# Mutations at the interface of a minibinder and ALG13

## The starting design

The starting design was a helical minibinder of 69 residues, modelled against isoform 2 of the UDP-N-acetylglucosamine transferase subunit ALG13. Nothing was measured in a laboratory: all structures and effects were computed predictions.

Target sequence: MKRAFVTVGTTSFDELVARVVANDCVQILESLGYNHLVLQVGRGTVVPKPFRTESFTLDVYRYKDSLKEDLQQADLVISHAGAGSCLESLEKGKPLVVVVNEKLMNNHQFELAKQLHKEGHLFYCTCSTLPGLLQSMDLSTLKCYPPGQPEKFSAFLDKVVGLQK

Starting binder sequence: SEEERKRLEEFFDRIESLAYRLMKENKINEEKYEEYVMLIDDIRYLLRKSDDLEIIKRILDKLEKAIKQ

In silico complex, binder last:
Amino acid sequence: MKRAFVTVGTTSFDELVARVVANDCVQILESLGYNHLVLQVGRGTVVPKPFRTESFTLDVYRYKDSLKEDLQQADLVISHAGAGSCLESLEKGKPLVVVVNEKLMNNHQFELAKQLHKEGHLFYCTCSTLPGLLQSMDLSTLKCYPPGQPEKFSAFLDKVVGLQK
Amino acid sequence: SEEERKRLEEFFDRIESLAYRLMKENKINEEKYEEYVMLIDDIRYLLRKSDDLEIIKRILDKLEKAIKQ
Repeated sequence: MKRAFVTVGTTSFDELVARVVANDCVQILESLGYNHLVLQVGRGTVVPKPFRTESFTLDVYRYKDSLKEDLQQADLVISHAGAGSCLESLEKGKPLVVVVNEKLMNNHQFELAKQLHKEGHLFYCTCSTLPGLLQSMDLSTLKCYPPGQPEKFSAFLDKVVGLQK
Repeated sequence: SEEERKRLEEFFDRIESLAYRLMKENKINEEKYEEYVMLIDDIRYLLRKSDDLEIIKRILDKLEKAIKQ
């Protein structure tokens, strides 16, 4: 029995939240062997009601001091394109699907996810293509991510912040 | 030090509040606000992984300047 963790950090990404709790996505997750979805909605206005059936549990929250426990318990992470969320997931050795928010005007953080995908460490999609990706993906093809180097990430963030104008 | 980390957390809170206020005043749109929130989350992640608090403070100072523009 497997657990999926969906996170948007502290941001608002209502389209992703609505997408993952829709009947078709839940049925796909169940068919893949997931019986538990933990969903962090952040600042979003779409806040699904938690539920528990015989075959599936949905837990929902906005914020925690740390995502460590949810990441450690996850067998799959579905994340917004925040660079820190991506790196934290990969550093814990978790299969990672990144969902792009097409409404964001500046995708500099997504550039990191695209590079990690090219290197074989994650899959990425949009909200509309997420169900198809879940059905077609082969998580066994994902390569292990070596431990991150904080100085490289700080340089990345320094660059991205400097591009905010 | 723990005191410096606490001051940085207060700095994060002030920057988040600044970005939110600018969005409510229509000085930035919701999409730009969400981009700033995502960057703040990433810098919080860096604070958990790095002992170099001066570089984190520098990045936060730079972000605050960008938001005020």

Helix 2 formed most of the interface. Near its middle, M38 lay against target H80, G82 and Q109, D41 hydrogen-bonded to target T10, and D42 to the backbone of target A83 and G84. Further along, Y45 and L46 met target F153, while R48 and K49 formed salt bridges with target E88 and E91. Helix 3 rested beside target S154, D158, V161 and Q164.

Each step was compared with its parent, the best design at that point. Residues belong to the binder unless labelled as the target's.

## Helix 2 along the target surface

Step 1 combined E31D, L46F and I55N, and predicted binding was essentially unchanged. F46 kept the leucine's contacts with target F153, S154 and L157 and also reached target P150. The shorter acid at position 31 shifted from target K103 to L104, and N55 on helix 3 hydrogen-bonded to target S154. E35 lost its bonds to the backbone of target M105 and N106, perhaps offsetting these additions. The starting design remained the parent.

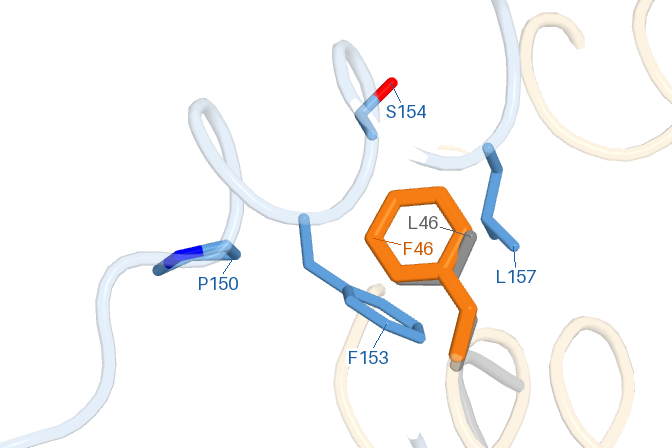
L46F beside target P150, F153, S154 and L157, with the old side chain gray, the new one orange and target residues blue. In every panel, a dashed line is a polar contact in that particular model; the text counts only contacts that most of the models share.

Step 2 introduced N29E, L39M and D42L, giving a large predicted loss. The variant could not be placed reliably on the target. In the parent, loop residue N29 had no lasting contact, and L39 lay against target Q109, V160 and Q164. D42L is a plausible cause, since a leucine side chain cannot accept hydrogen bonds from the backbone of target A83 and G84.

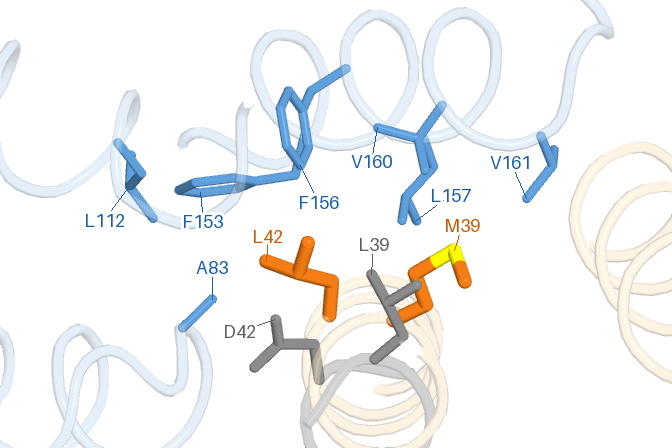
D42L and L39M with target A83, F153, L157, V160 and V161.

In step 3, the variant with E34Y, D41Y and K49R was predicted to bind far worse. Its position on the target was uncertain. E34 and D41 had hydrogen-bonded to the backbone of target S12 and T10, and two bulky rings may have fitted that loop poorly. K49R preserved the charge that had paired with target E91.

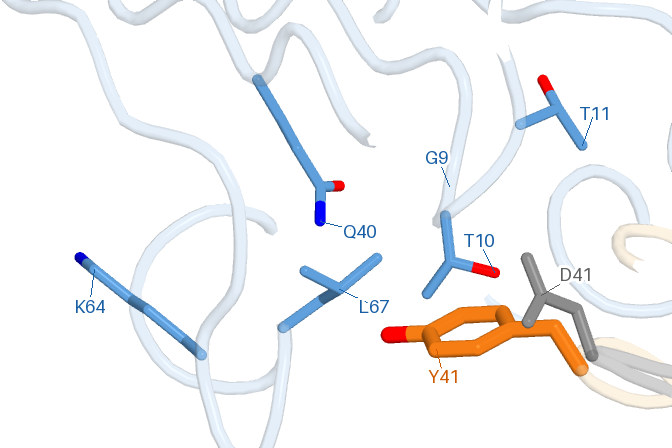
D41Y, laid onto the parent's pose, near target G9, T10 and T11.

Step 4, with E34S, D42Q and S50I, ranked far lower, and no dependable binding arrangement emerged. Loop residue S50 had only grazed target P150, whereas E34 had bonded to target S12 and D42 to target A83 and G84. Backbone NH groups at the start of a helix suit a short, negatively charged side chain, so the longer, neutral Q42 may have been a poor substitute.

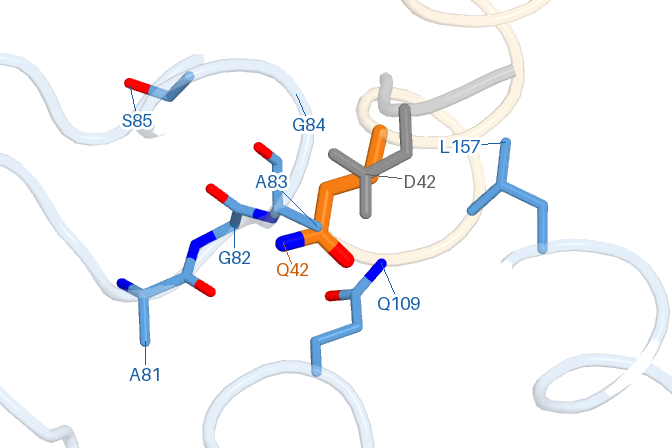
D42Q, laid onto the parent's pose, with target G82, A83, G84 and Q109.

## Position 34 and the flanks of the interface

Step 5 made E34H, I59M and L63A, and predicted binding was reduced. H34 stayed against target S12 but lost the hydrogen bond to it, bonding through its own backbone to target T11. On helix 3, M59 added contact with target L157, while the small A63 nearly lost touch with target V161. K32 also lost its bond to target Q164. Reduced nonpolar cover or the lost bonds could explain the result.

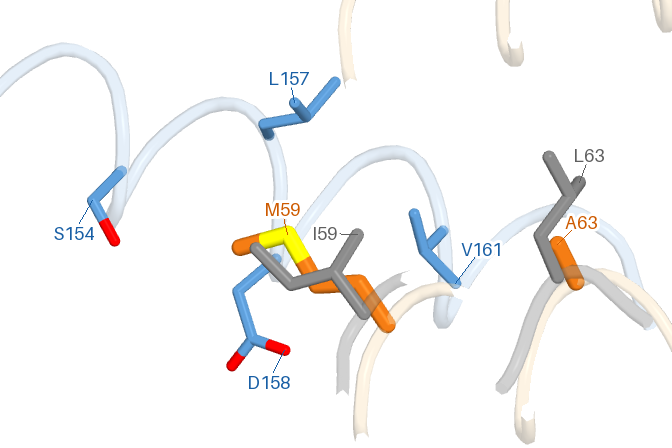
I59M and L63A beside target S154, L157, D158 and V161.

The combination of E34F, L39Y and A66L in step 6 was predicted to be harmful. F34 touched target S12 but could not hydrogen-bond as the glutamate had. Y39 bonded to target Q164, and L66 lay against that residue as alanine had. However, K32 lost its bond there, M38 left target G82 and L63 left target V161, suggesting that the added bulk displaced neighbours.

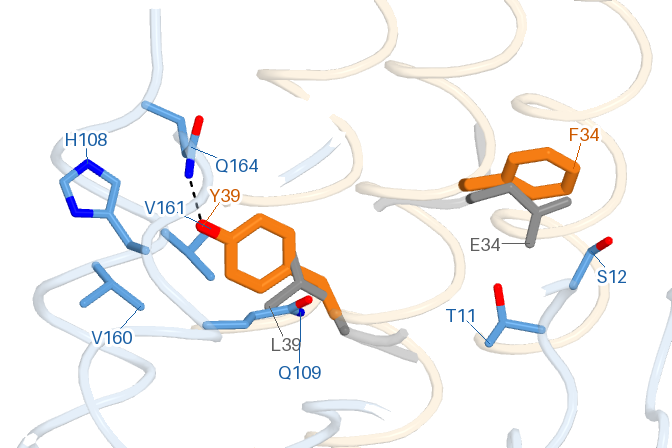
L39Y and E34F with target S12, Q109, V161 and Q164.

Step 7 brought Y20E, E34D and S50T, and predicted binding was improved. D34 gave up the hydrogen bond to target S12 but formed a salt bridge with target R43. Elsewhere, the E35 backbone bonded to target Q109 and L39 reached target V161. Neither E20 on helix 1 nor T50 made a persistent contact. The new charge pair may have helped, although indirect effects of the other mutations could not be excluded. This variant became the parent.

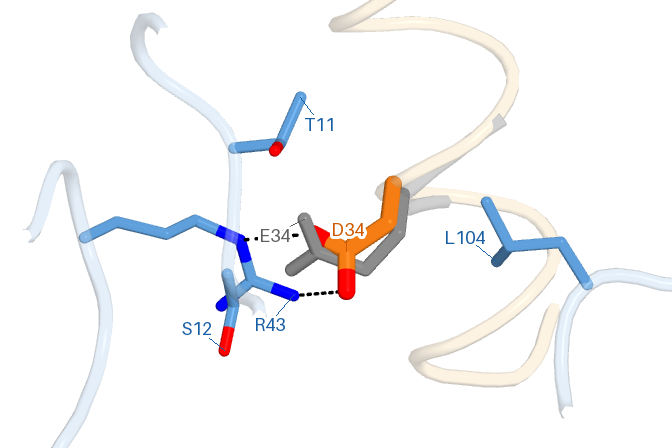
E34D near target T11, S12, R43 and L104.

## The middle of helix 2 and its neighbours

Step 8 tested M38D, L46F and K49Y, which together produced a large predicted loss. M38 had nestled among target T11, H80, G82, Q109 and F110. D38 hydrogen-bonded to target H80 but no longer reached target G82 or F110, and partly burying its charge was probably costly. Y49 forfeited the salt bridge with target E91. F46 made the same contacts as in step 1, so it was a less likely cause.

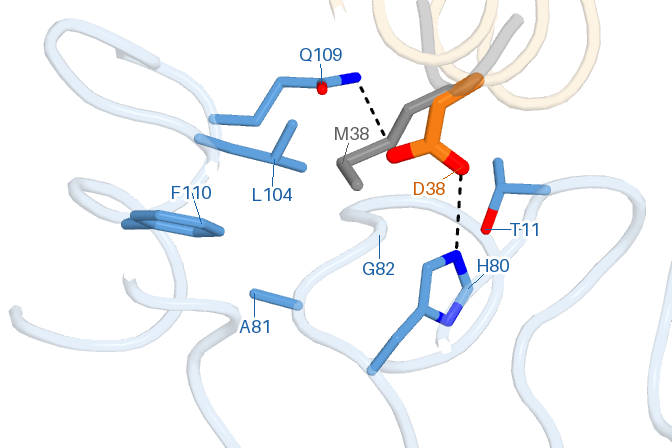
M38D among target T11, H80, G82, Q109 and F110.

With D34E, L39T and I59W, step 9 ranked far lower. E34 kept the salt bridge with target R43 and regained the bond to target S12. T39 hydrogen-bonded to target Q109 but lost the leucine's contacts with target V160, V161 and Q164. W59 spread onto target S154 and L157, while D42 lost contact with the latter. A smaller residue at 39 and a much larger one at 59 may have disturbed the fit of both helices.

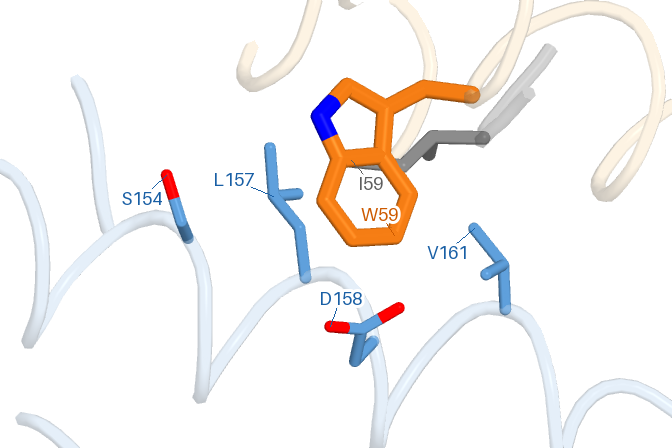
I59W against target S154, L157, D158 and V161.

In step 10, D34Q, V37H and K49R were together predicted to be harmless, with no clear gain. Q34 lost the salt bridge with target R43 but bonded to the backbone of target S12. H37 exchanged the valine's contacts with target T10 and T11 for a hydrogen bond to target R43, and R49 still paired with target E91. The polar exchanges appeared to balance, and the parent was retained.

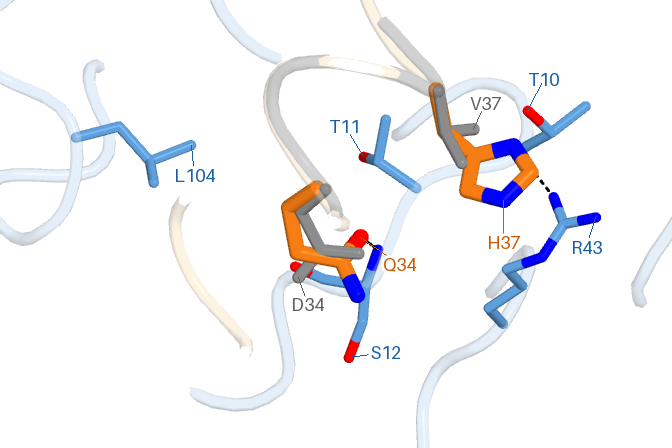
D34Q and V37H with target T10, T11, S12 and R43.

Step 11 introduced M38N, D41S and D42G, and the variant was predicted to bind worse. N38 only skimmed the methionine's pocket, S41 no longer held target T10, and G42 had no side chain to bond to target A83 and G84. These losses plausibly accounted for the decline, though the contacts did not explain why it was milder than in steps 2 and 4.

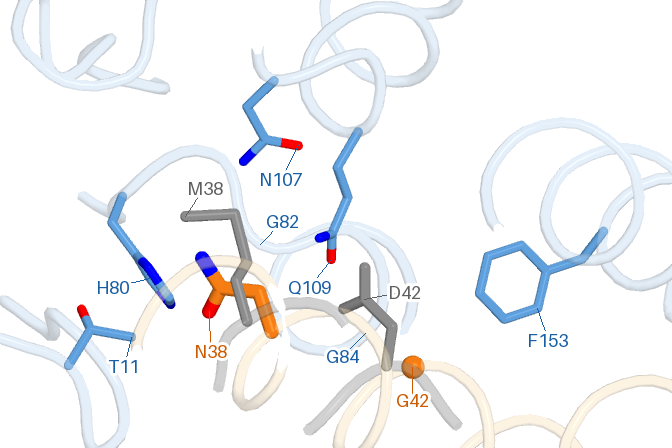
M38N and D42G with target H80, G82, G84, Q109 and F153.

Step 12 combined E31K, D42N and L46Q, and predicted binding was sharply reduced. No reliable complex was obtained. K31 reversed a charge beside target L104, and Q46 put a polar group where leucine had met target F153 and L157. N42 kept the aspartate's shape without its charge, which hinted that the charge mattered, although the three effects could not be separated.

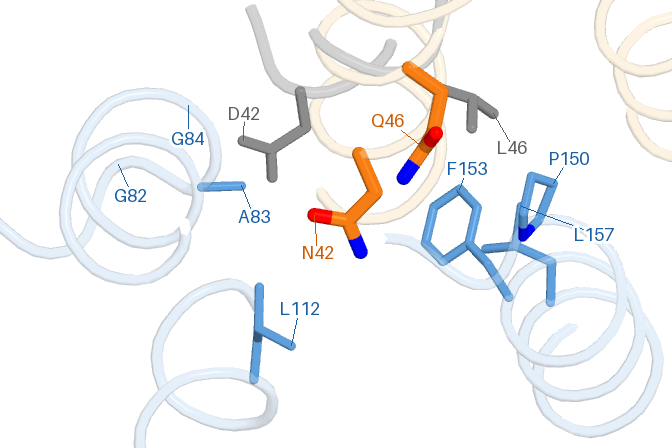
D42N and L46Q near target A83, G84, F153 and L157.

## Positions 41 and 45 and the surrounding face

Step 13 made D34E, D41E and Y45S, yielding a predicted gain. E34 engaged both target R43 and the backbone of target S12. The longer E41 lost the bond to the side chain of target T10, but kept the backbone bond and reached target G9. S45 gave up the tyrosine's broad contact and its bond to target E91, hydrogen-bonding to target E88 while still touching target F153. D42 and the M38 backbone also gained bonds to target Q109. A longer acid and a smaller neighbour may together have let helix 2 sit more favorably. All three mutations passed into the new parent.

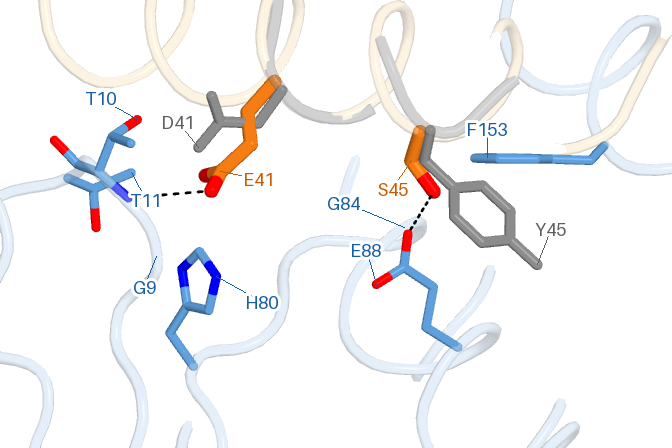
Y45S and D41E with target G9, T10, E88 and F153.

The step 14 variant, carrying M38D, L46I and Q69R, ranked far lower and had no well-defined position on the target. The terminal Q69 had only brushed target K165, and I46 remained nonpolar, though differently branched. As in step 8, a charge in the methionine's pocket by target H80 and F110 was a likely contributor.

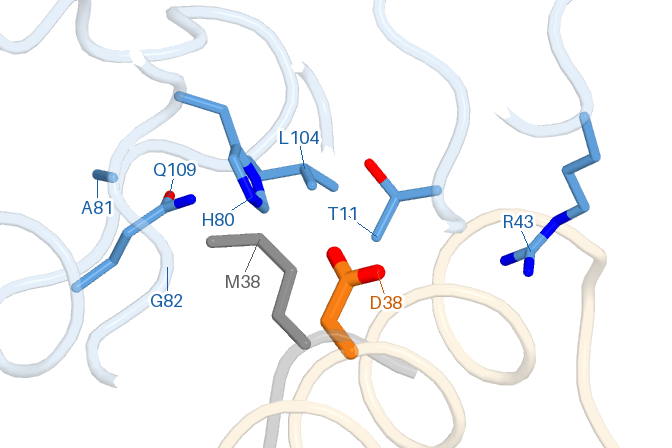
M38D near target T11, H80, G82 and Q109.

Step 15 applied E41D, S45F and K49N, which were predicted to be very harmful. D41 regained the bond to the side chain of target T10 but lost target G9. F45 covered target G84, L87, E88 and F153 without the serine's hydrogen bond. N49 lost both the salt bridge with target E91 and the contact with target F153. Removing polar partners from two target acids probably outweighed the ring's added contact.

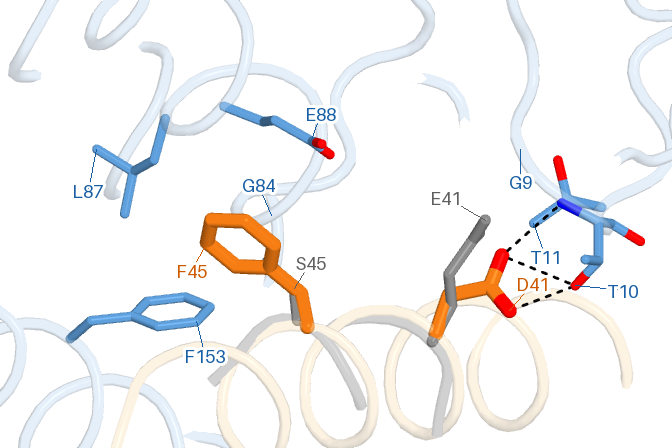
E41D and S45F with target G9, T10, L87, E88 and F153.

In step 16, M38D, L39F and L46M gave a large predicted loss, and the binder's placement could not be resolved. L39 had lain against target Q109 and Q164, and L46 against target F153, S154 and L157. Their replacements stayed hydrophobic but changed shape. M38D again put an acid in the methionine's pocket and was the likeliest cause, although it was never tested alone.

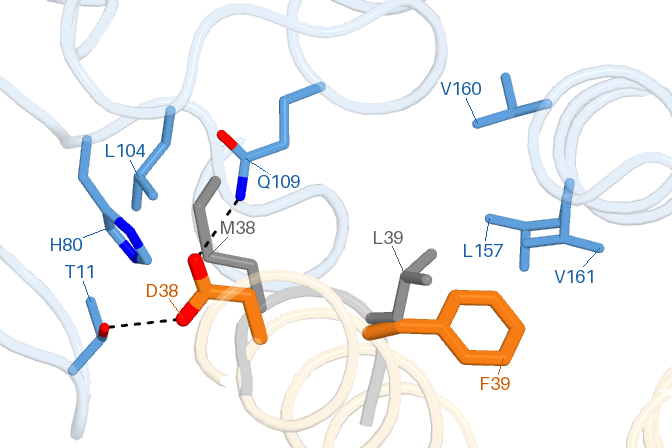
M38D and L39F with target H80, Q109, V160 and V161.

Step 17 combined V37I, E41D and S45Y, and predicted binding was reduced. I37 added contact with target T10, while D41 and Y45 recovered their contacts from the starting design. Meanwhile, M38 lost its backbone bond to target Q109 and its contact with target F110, and K49 left target F153. This supported the inference that E41 and S45 helped seat the helix, though V37I may also have contributed. The parent was kept.

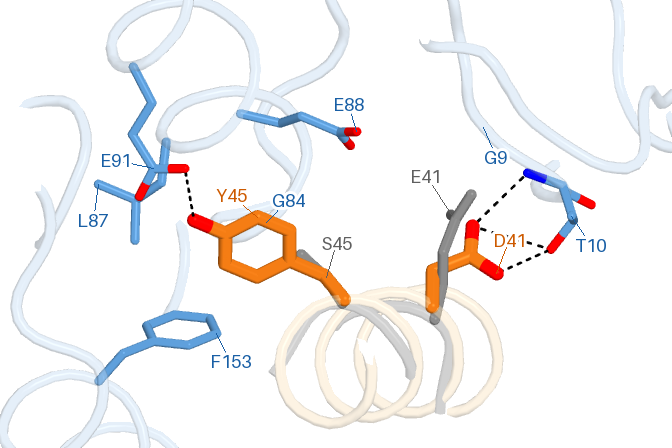
S45Y and E41D with target T10, L87, E88, E91 and F153.

## The interface as a whole

The best design came from step 13 and was predicted to bind far better than the start, with a confidently modelled interface. It carried Y20E, D41E, Y45S and S50T, position 34 having returned to glutamate.

Final binder sequence: SEEERKRLEEFFDRIESLAERLMKENKINEEKYEEYVMLIEDIRSLLRKTDDLEIIKRILDKLEKAIKQ

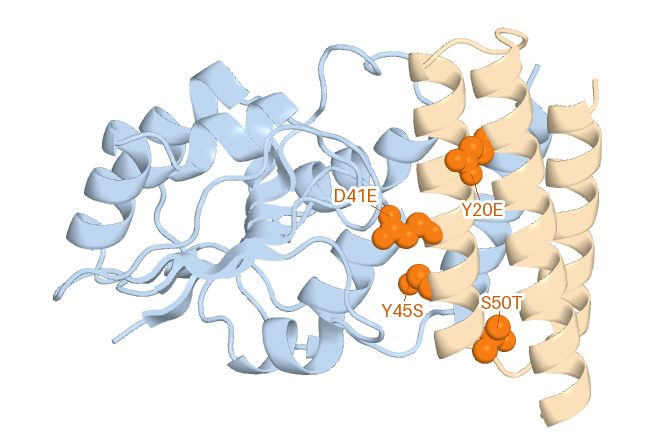
The final complex, with the target pale blue, the binder pale orange and side chains that differ from the start as orange spheres.

Because mutations always came in groups, preferences at single positions remained inferences. The predictions favored a helix that presented acids to the target's exposed backbone: aspartate at 42 for target A83 and G84, and glutamate at 41 for target T10, accompanied by a small, polar serine at 45. They also favored methionine at 38, in the pocket by target H80 and F110, and nonpolar side chains at 39, 46, 59 and 63 along the target's stretch from F153 to Q164. At the edges, they favored a positive residue at 49 for target E91 and an acid at 34 near target R43, although Q34 was tolerated alongside H37.

The predictions disfavored every combination that replaced D42, put aspartate at 38 or removed the positive charge at 49. Variants with aromatic rings at 34 or 41, or with replacements for L39, I59 or L63, also ranked lower, even when the new side chains added contacts of their own.